Design review of a nanobody against a cyclic nucleotide-binding domain-containing protein

The target was a cyclic nucleotide-binding domain-containing protein from Actinomycetota.

Target sequence: MTIDDLRALPLFADVSDAGLERLAECVAELERDPGQVIALPGDPGSGMFVIREGTVSVELRGDAPIELEDGNFFGELALLTPQATRIGRVRAATKVRLLSIPREDALALVESEPSVALKMLKEIARRFAGVPLDT

Starting nanobody, numbered sequentially along the chain: EVQLVESGGGLVQPGRSLTLSCAASGFTFSKYGMGWYRQAPGKQRELVAAISSRLRYYADSVKGRFTISRDNAKNSIYLQMNSLRPEDTALYYCARLRLYGEYVIPDYWGQGTQVTVSS

Predicted structure:
Amino acid sequence: MTIDDLRALPLFADVSDAGLERLAECVAELERDPGQVIALPGDPGSGMFVIREGTVSVELRGDAPIELEDGNFFGELALLTPQATRIGRVRAATKVRLLSIPREDALALVESEPSVALKMLKEIARRFAGVPLDT
Amino acid sequence: EVQLVESGGGLVQPGRSLTLSCAASGFTFSKYGMGWYRQAPGKQRELVAAISSRLRYYADSVKGRFTISRDNAKNSIYLQMNSLRPEDTALYYCARLRLYGEYVIPDYWGQGTQVTVSS
Repeated sequence: MTIDDLRALPLFADVSDAGLERLAECVAELERDPGQVIALPGDPGSGMFVIREGTVSVELRGDAPIELEDGNFFGELALLTPQATRIGRVRAATKVRLLSIPREDALALVESEPSVALKMLKEIARRFAGVPLDT
Repeated sequence: EVQLVESGGGLVQPGRSLTLSCAASGFTFSKYGMGWYRQAPGKQRELVAAISSRLRYYADSVKGRFTISRDNAKNSIYLQMNSLRPEDTALYYCARLRLYGEYVIPDYWGQGTQVTVSS
């Protein structure tokens, strides 16, 4: 994965050259076919994922799935709070290409790159403000 | 003021059953998910079971043995714990939950009730 490929992702568009070099050394690329599981309920957080291409589906029992598309991310809460528990399944809705960032490297990136921290904070705030009432 | 008050803990022998209760007040109970967490000595607090109008979740370690239930008329949740094992020994906490993507996040806690399983 090239530095230019990483910079093209919205989350990393304002990361320093040094930050992108470190990121390129630690990310893993993953592909999943439609229907394949990416994360299971109860899994311990091992890092975060960034969606390079395709759509993932967050499946909560009894609800319509929530879809996340190109450029978005998930699993970030495992970086920030140990009390968060994954109770949903994450599955590929289309063929997807993902970047996997190990927990320690993702946390280091957030700590060293204010642009990433701010973009994540804005998206977390958007998701938290949009959470439907649980009736 | 949000309050969550657990009760029903105690000392029990392995293989026996126990029911925990949590009475909630200070919020519109039916609009929130609720959960039971536990913390064993030297361990991190972990989600044991969660319930809302749309889901039930159980940790793998308790599936088939524990049942979470909810009574909106009494603003209460319960945890029926069957076939108790020594490794279930922990301080059990009631929590109010928020959803975030594939996660739940506790935002209010009770004081906890101790469950001790010992021969």

All structures and shifts in binding described here came from a model's prediction of each variant's interface, and none was measured.

The first candidate made the change E102L in the binder's CDR3. E102 had rested against target R86, G88 and V90, with a salt bridge to R86 and backbone hydrogen bonds to target I87 and G88. The E102L form was predicted to perform worse than the parent sequence, the best design up to that point, and was set aside. The model could not place it reliably on the target, so its contacts were unknown. A wholly nonpolar side chain may have been a poor fit so close to the target's polar backbone groups.

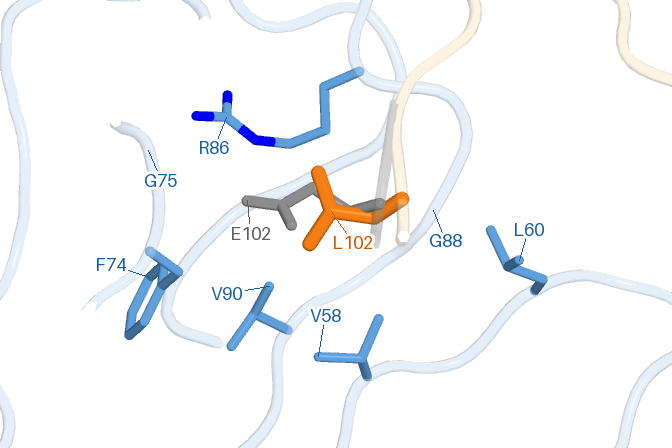
E102L is shown near target R86, G88 and V90, with the old side chain in gray, the new one in orange and target residues in blue. These views use one predicted model apiece and draw its polar contacts as dashes; the description keeps to bonds found in a majority of the models.

Y57Q replaced a CDR2 tyrosine that had leaned on target I87. For this variant, the predicted affinity declined, and the tyrosine stayed. Again there was no dependable bound structure to inspect. One plausible reading was that a flexible, polar glutamine covered the hydrophobic I87 side chain less well than an aromatic ring.

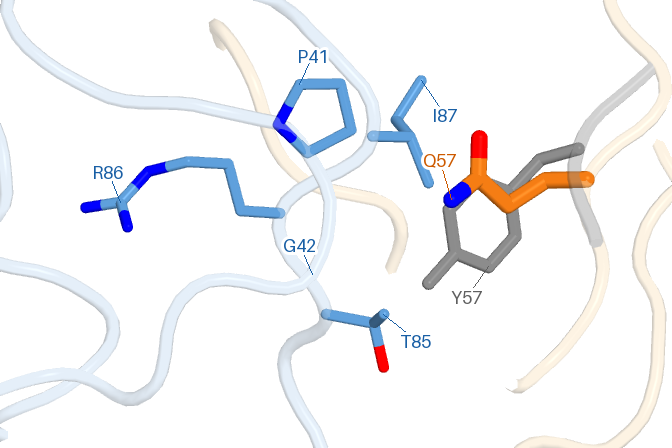
Y57Q is shown with target P41, G42, T85, R86 and I87.

S30R altered a CDR1 serine that had only grazed target D134 and T135. Its computed effect on binding was neutral, and it was not kept. The arginine merely brushed D134 and formed no salt bridge, suggesting that the position was too peripheral for the charge to help. Nearby, binder L99 gained contact with target T135, while binder S53 lost its packing and hydrogen bond there.

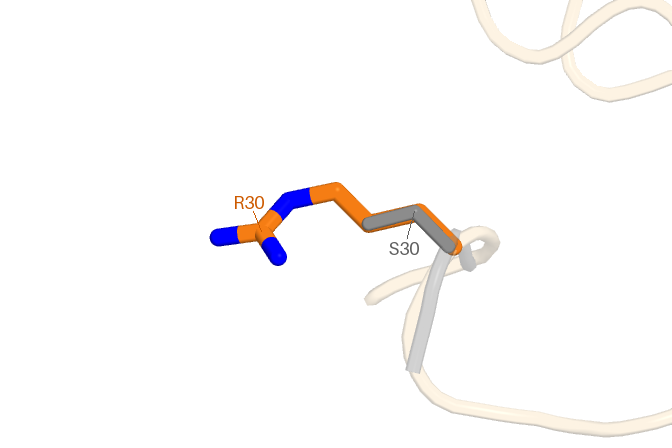
S30R is shown with no target residue close enough to be drawn.

The next candidate carried L55M, at a CDR2 leucine in contact with target I87. It was predicted to perform on a par with the parent sequence, which was retained. Methionine still met I87 and also reached target R61, and contacts with the target's C-terminal tail shifted. One medium-sized hydrophobic side chain apparently served as well as another.

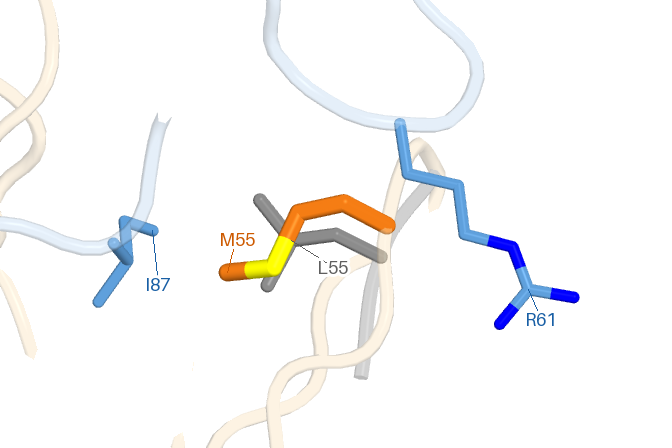
L55M is shown with target R61 and I87.

E102T put threonine in place of the binder glutamate that paired with target R86 and lay against G88 and V90. The modelled affinity held steady, and the glutamate remained in the parent sequence. Threonine gave up the salt bridge but preserved the backbone hydrogen bonds to target I87 and G88, and it settled against target V58, L60 and G88. The salt bridge therefore seemed dispensable. Taken with E102L, this suggested that the position needed a side chain compatible with the backbone pairing, as a small, polar, strand-favoring threonine would be.

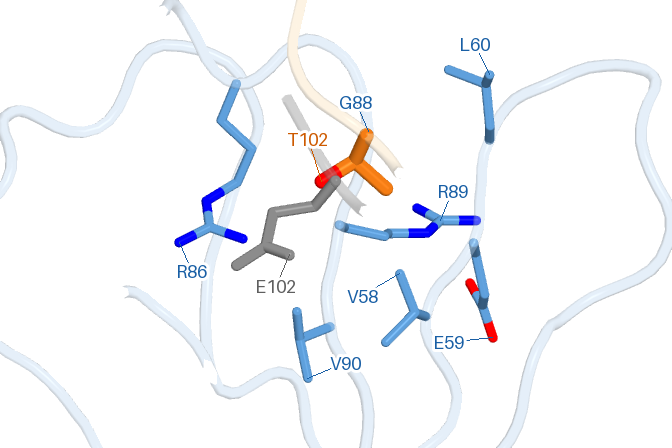
E102T is shown among target V58, L60, R86, G88 and V90.

R54K exchanged one positive CDR2 residue for another, where the arginine had made a salt bridge with target D63. The predicted effect on binding was neutral, and the change was not adopted. Lysine stayed against D63 without the salt bridge, and binder S53 stopped packing against target T135. This ion pair, too, appeared to contribute little, as is common where water competes for the charges.

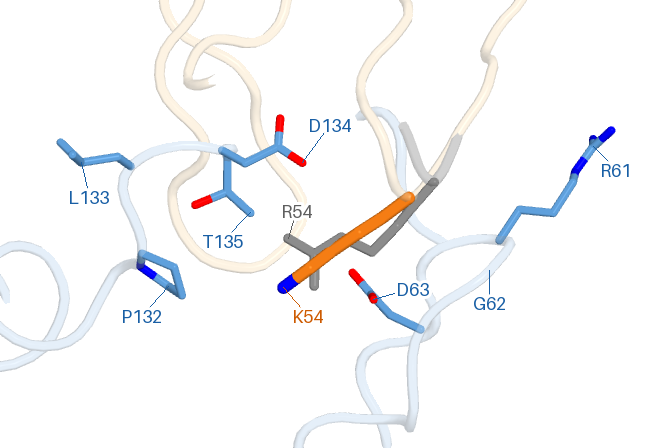
R54K is shown with target R61 to D63 and P132 to T135.

G101L added a side chain at a CDR3 glycine that had scarcely reached target V58 and L60. Against the target, this form was predicted to perform better than the parent sequence, and it took that role. The leucine lay against target I66 and R127, and binder Y103 gained a hydrogen bond to the backbone of target G75, although binder S53 no longer packed against target T135. Leucine probably filled an empty space between the strand carrying I66 and the helix carrying R127. Replacing glycine may also have steadied the loop.

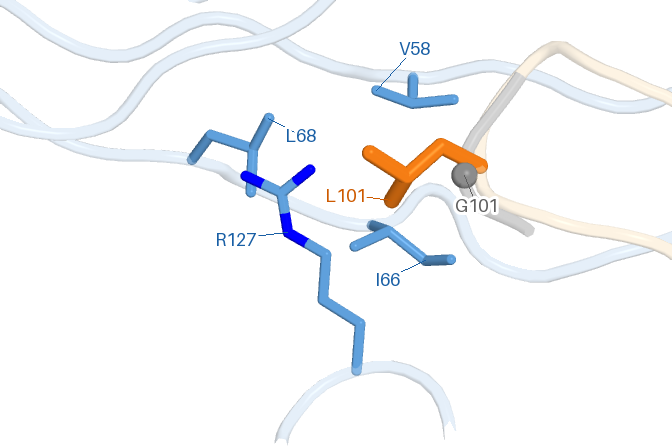
G101L is shown with target V58, I66, L68 and R127.

On that background, Y103Q replaced a CDR3 tyrosine surrounded by target G75, L77, A78, A84, T85 and R86, and hydrogen-bonded to G75 and R86. The expected affinity fell, so the tyrosine was retained. Glutamine touched only T85 and R86 and kept neither hydrogen bond. It was most likely too small to fill the pocket occupied by the ring and its hydroxyl.

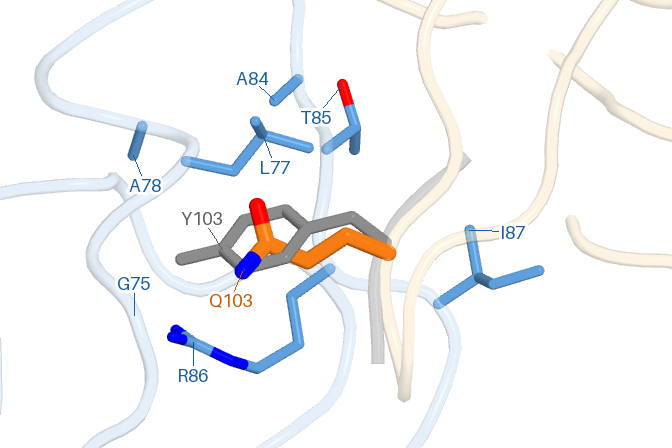
Y103Q is shown among target G75, L77, A78 and A84 to I87.

The following candidate combined L55W and R56T in CDR2. Binder L55 had been resting on target L60 and I87, while binder R56 made only glancing contact with target R61. The prediction for the pair was strongly favorable, and both changes entered the parent sequence. Tryptophan lay against R61 and I87, whereas threonine had no persistent contact with the target. The broad indole may have buried more surface, and threonine may have helped shape the loop or removed a positive charge near R61. Neither change was tried alone, so the credit could not be divided.

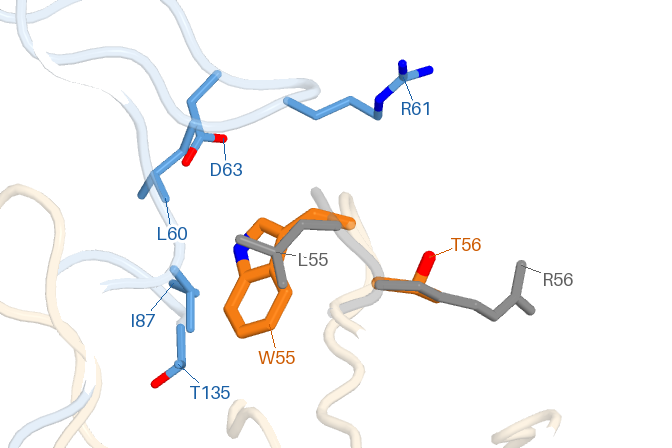
L55W and R56T are shown with target L60, R61, D63, I87 and T135.

K31R changed a CDR1 lysine that had sat against target D134. This form was modelled as roughly equal to the parent sequence and was not carried forward. Arginine only skimmed target D134 and T135, and binder W55 lost contact with target R61. As with position 30, this edge of the interface seemed to gain nothing from an arginine.

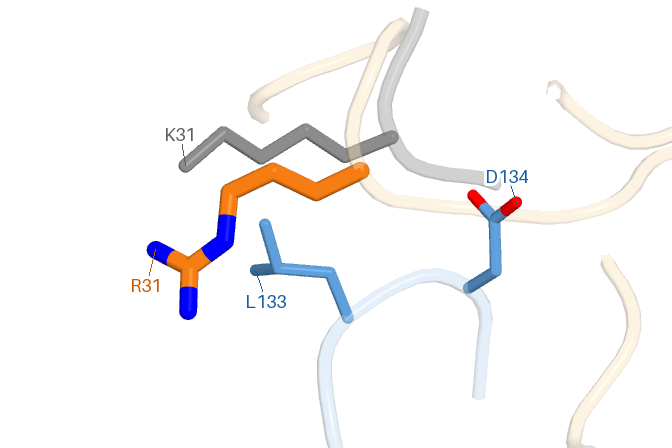
K31R is shown beside target L133 and D134.

L101E placed an acid where the binder's leucine had met target I66 and R127. The predicted affinity dropped sharply, and leucine was kept. Glutamate did form a salt bridge with R127, but it lost I66, and binder Y57 came away from target P41. With target V58, I66 and L68 nearby, the site was largely hydrophobic, and the ion pair probably could not repay the cost of burying a charge there.

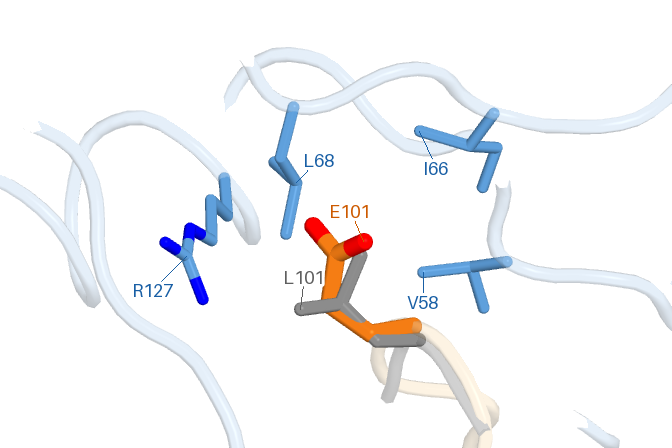
L101E is shown with target V58, I66, L68 and R127.

Y57M replaced the CDR2 tyrosine, which by then touched both target P41 and I87. Its computed effect on binding was unfavorable, and the change was dropped. Methionine held on to I87 but not P41. New contacts from binder K31 to target D134 and from binder R98 to target F128 did not compensate. Since glutamine had also fared worse, the flat ring seemed to matter beyond simple hydrophobicity.

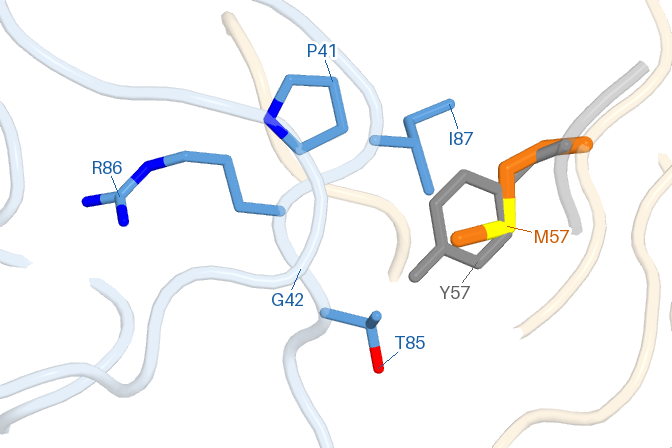
Y57M is shown with target P41, G42, T85, R86 and I87.

Another candidate introduced W55E and Y103D together. Binder W55 had covered target R61 and I87, and binder Y103 had occupied the pocket lined by target G75, L77, A78 and A84 to R86. This form was predicted to perform far worse than the parent sequence and was discarded. E55 kept R61 but lost I87, while D103 reached only A84, T85 and, through a hydrogen bond, the backbone of R86. Both changes put a charge where a ring had covered nonpolar surface, so either could have contributed to the loss.

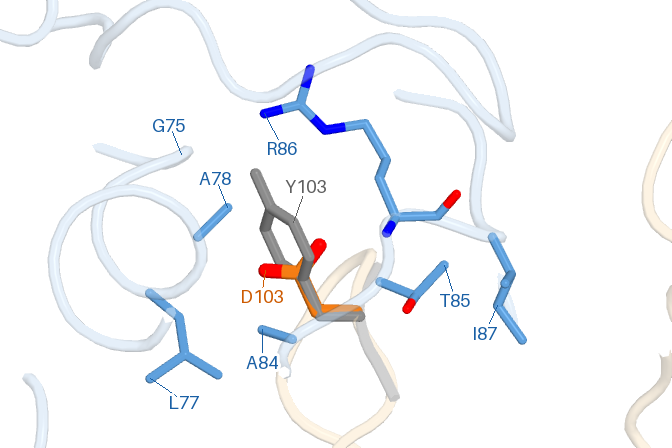
Y103D is shown among target G75, L77, A78 and A84 to I87.

K31S and V104L were also made as a pair. Binder K31 had touched target D134, and binder V104 had rested on target I87 while pairing its backbone with target T85. The modelled affinity declined steeply, and neither change was kept. Serine made only faint contact with the target's tail. Leucine preserved the valine's contacts, but binder W55 lost target R61 and binder Y57 lost target P41. The longer side chain may have crowded CDR2, although this candidate could not separate the two changes.

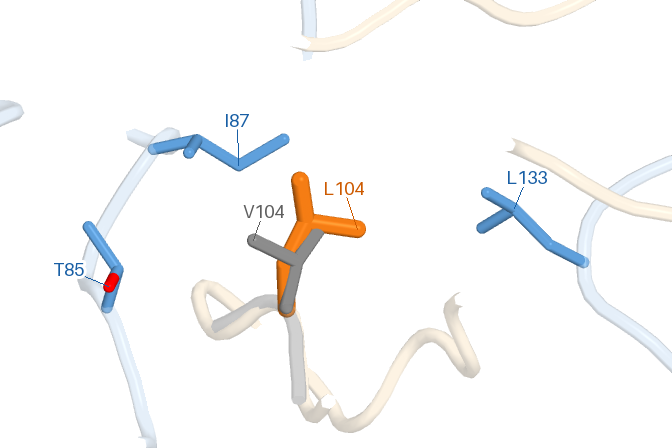
V104L is shown with target T85, I87 and L133.

V104M changed only that CDR3 valine, with its contacts to target T85 and I87. The predicted effect was strongly unfavorable, and valine stayed. Methionine retained the backbone hydrogen bond and the I87 contact, yet binder W55 and Y57 again parted from target R61 and P41. The position's own contacts did not explain the result. The repeated pattern suggested that compact valine let CDR2 and CDR3 fit together around I87, and it made V104L the likelier cause of the preceding loss.

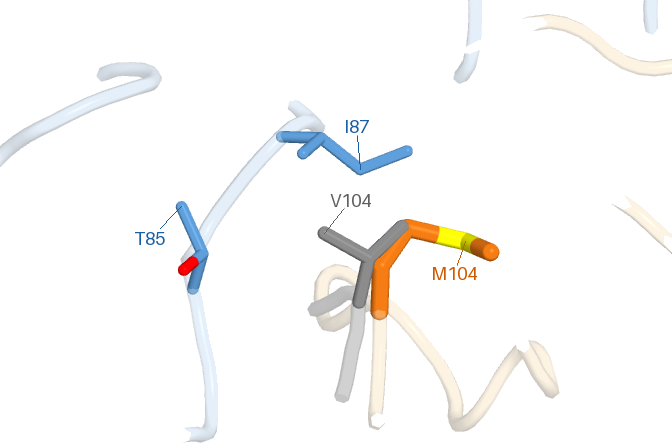
V104M is shown with target T85 and I87.

L101G restored the original glycine in place of the binder leucine that lay against target I66 and R127. This form was expected to bind less well than the parent sequence, so leucine remained. Glycine hardly reached target V58, L60 and I66, while binder Y57 lost its packing against target P41 and binder Y103 against target G75. The reversal supported the view that hydrophobic bulk at 101 still mattered with the altered CDR2.

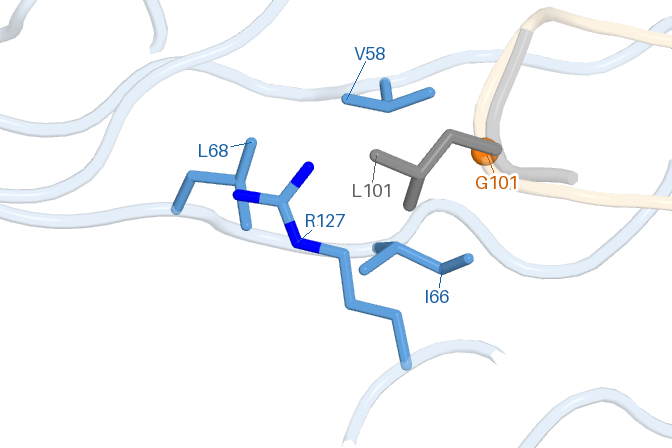
L101G is shown with target V58, I66, L68 and R127.

Y100N shortened a CDR3 tyrosine that had contacted target E76, L77, I124, R127 and F128, with hydrogen bonds to E76 and R127. The predicted affinity improved, and the change was carried forward. Asparagine kept L77 and F128 and formed a hydrogen bond to the backbone of I124. Other contacts shifted too: binder W55 moved from target R61 to L60, binder T56 paired its backbone with target R61, binder L101 traded target I66 for V58, and binder E102 left target V90. The smaller residue may have let both loops seat more comfortably, though the contacts did not single out a cause.

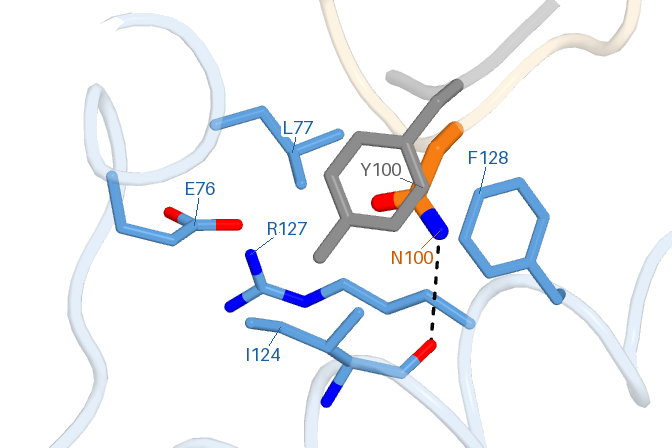
Y100N is shown with target E76, L77, I124, R127 and F128.

The best design overall carried L55W, R56T, Y100N and G101L. It was predicted to bind far better than the starting nanobody, and its interface was modelled with confidence.

Final sequence: EVQLVESGGGLVQPGRSLTLSCAASGFTFSKYGMGWYRQAPGKQRELVAAISSRWTYYADSVKGRFTISRDNAKNSIYLQMNSLRPEDTALYYCARLRLNLEYVIPDYWGQGTQVTVSS

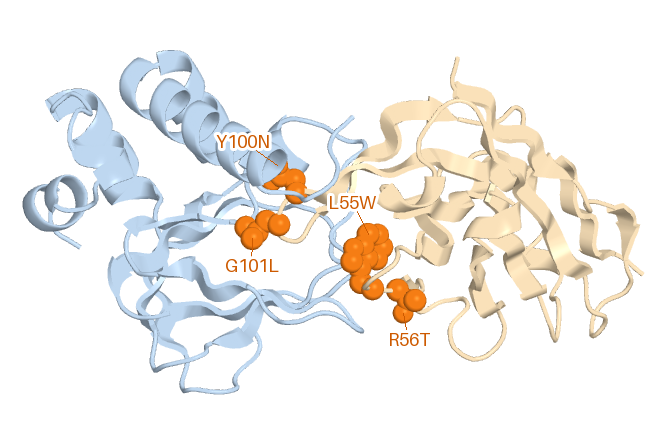
The whole final complex is shown with the target in pale blue, the binder in pale orange and the side chains that differ from the start as orange spheres.

Taken together, the predictions favored a binder whose CDR3 paired its backbone, at positions 102 and 104, with target T85, I87 and G88. Along that stretch they preferred tyrosine at binder position 103, filling the pocket by target G75, L77 and A78, and compact valine at 104. Binder position 102 accepted glutamate or threonine. Position 101 did best with hydrophobic leucine, facing target V58, L68 and R127, and position 100 with a small, polar asparagine beside the target's I124 to F128 helix. In CDR2, the predictions favored tyrosine at 57 over target P41 and I87, and tryptophan at 55 together with threonine at 56. Single changes at binder positions 30, 31 and 54 made little difference.

The predictions disfavored glutamate or glycine at binder position 101, leucine at 102, longer side chains at 104, loss of the ring at 57 or 103, and acids placed together at 55 and 103. Salt bridges were a poor guide, since those to target D63 and R86 could be given up without evident cost, and one gained with target R127 accompanied a large predicted loss. Backbone pairing and well-fitted nonpolar side chains appeared to count for more on this target.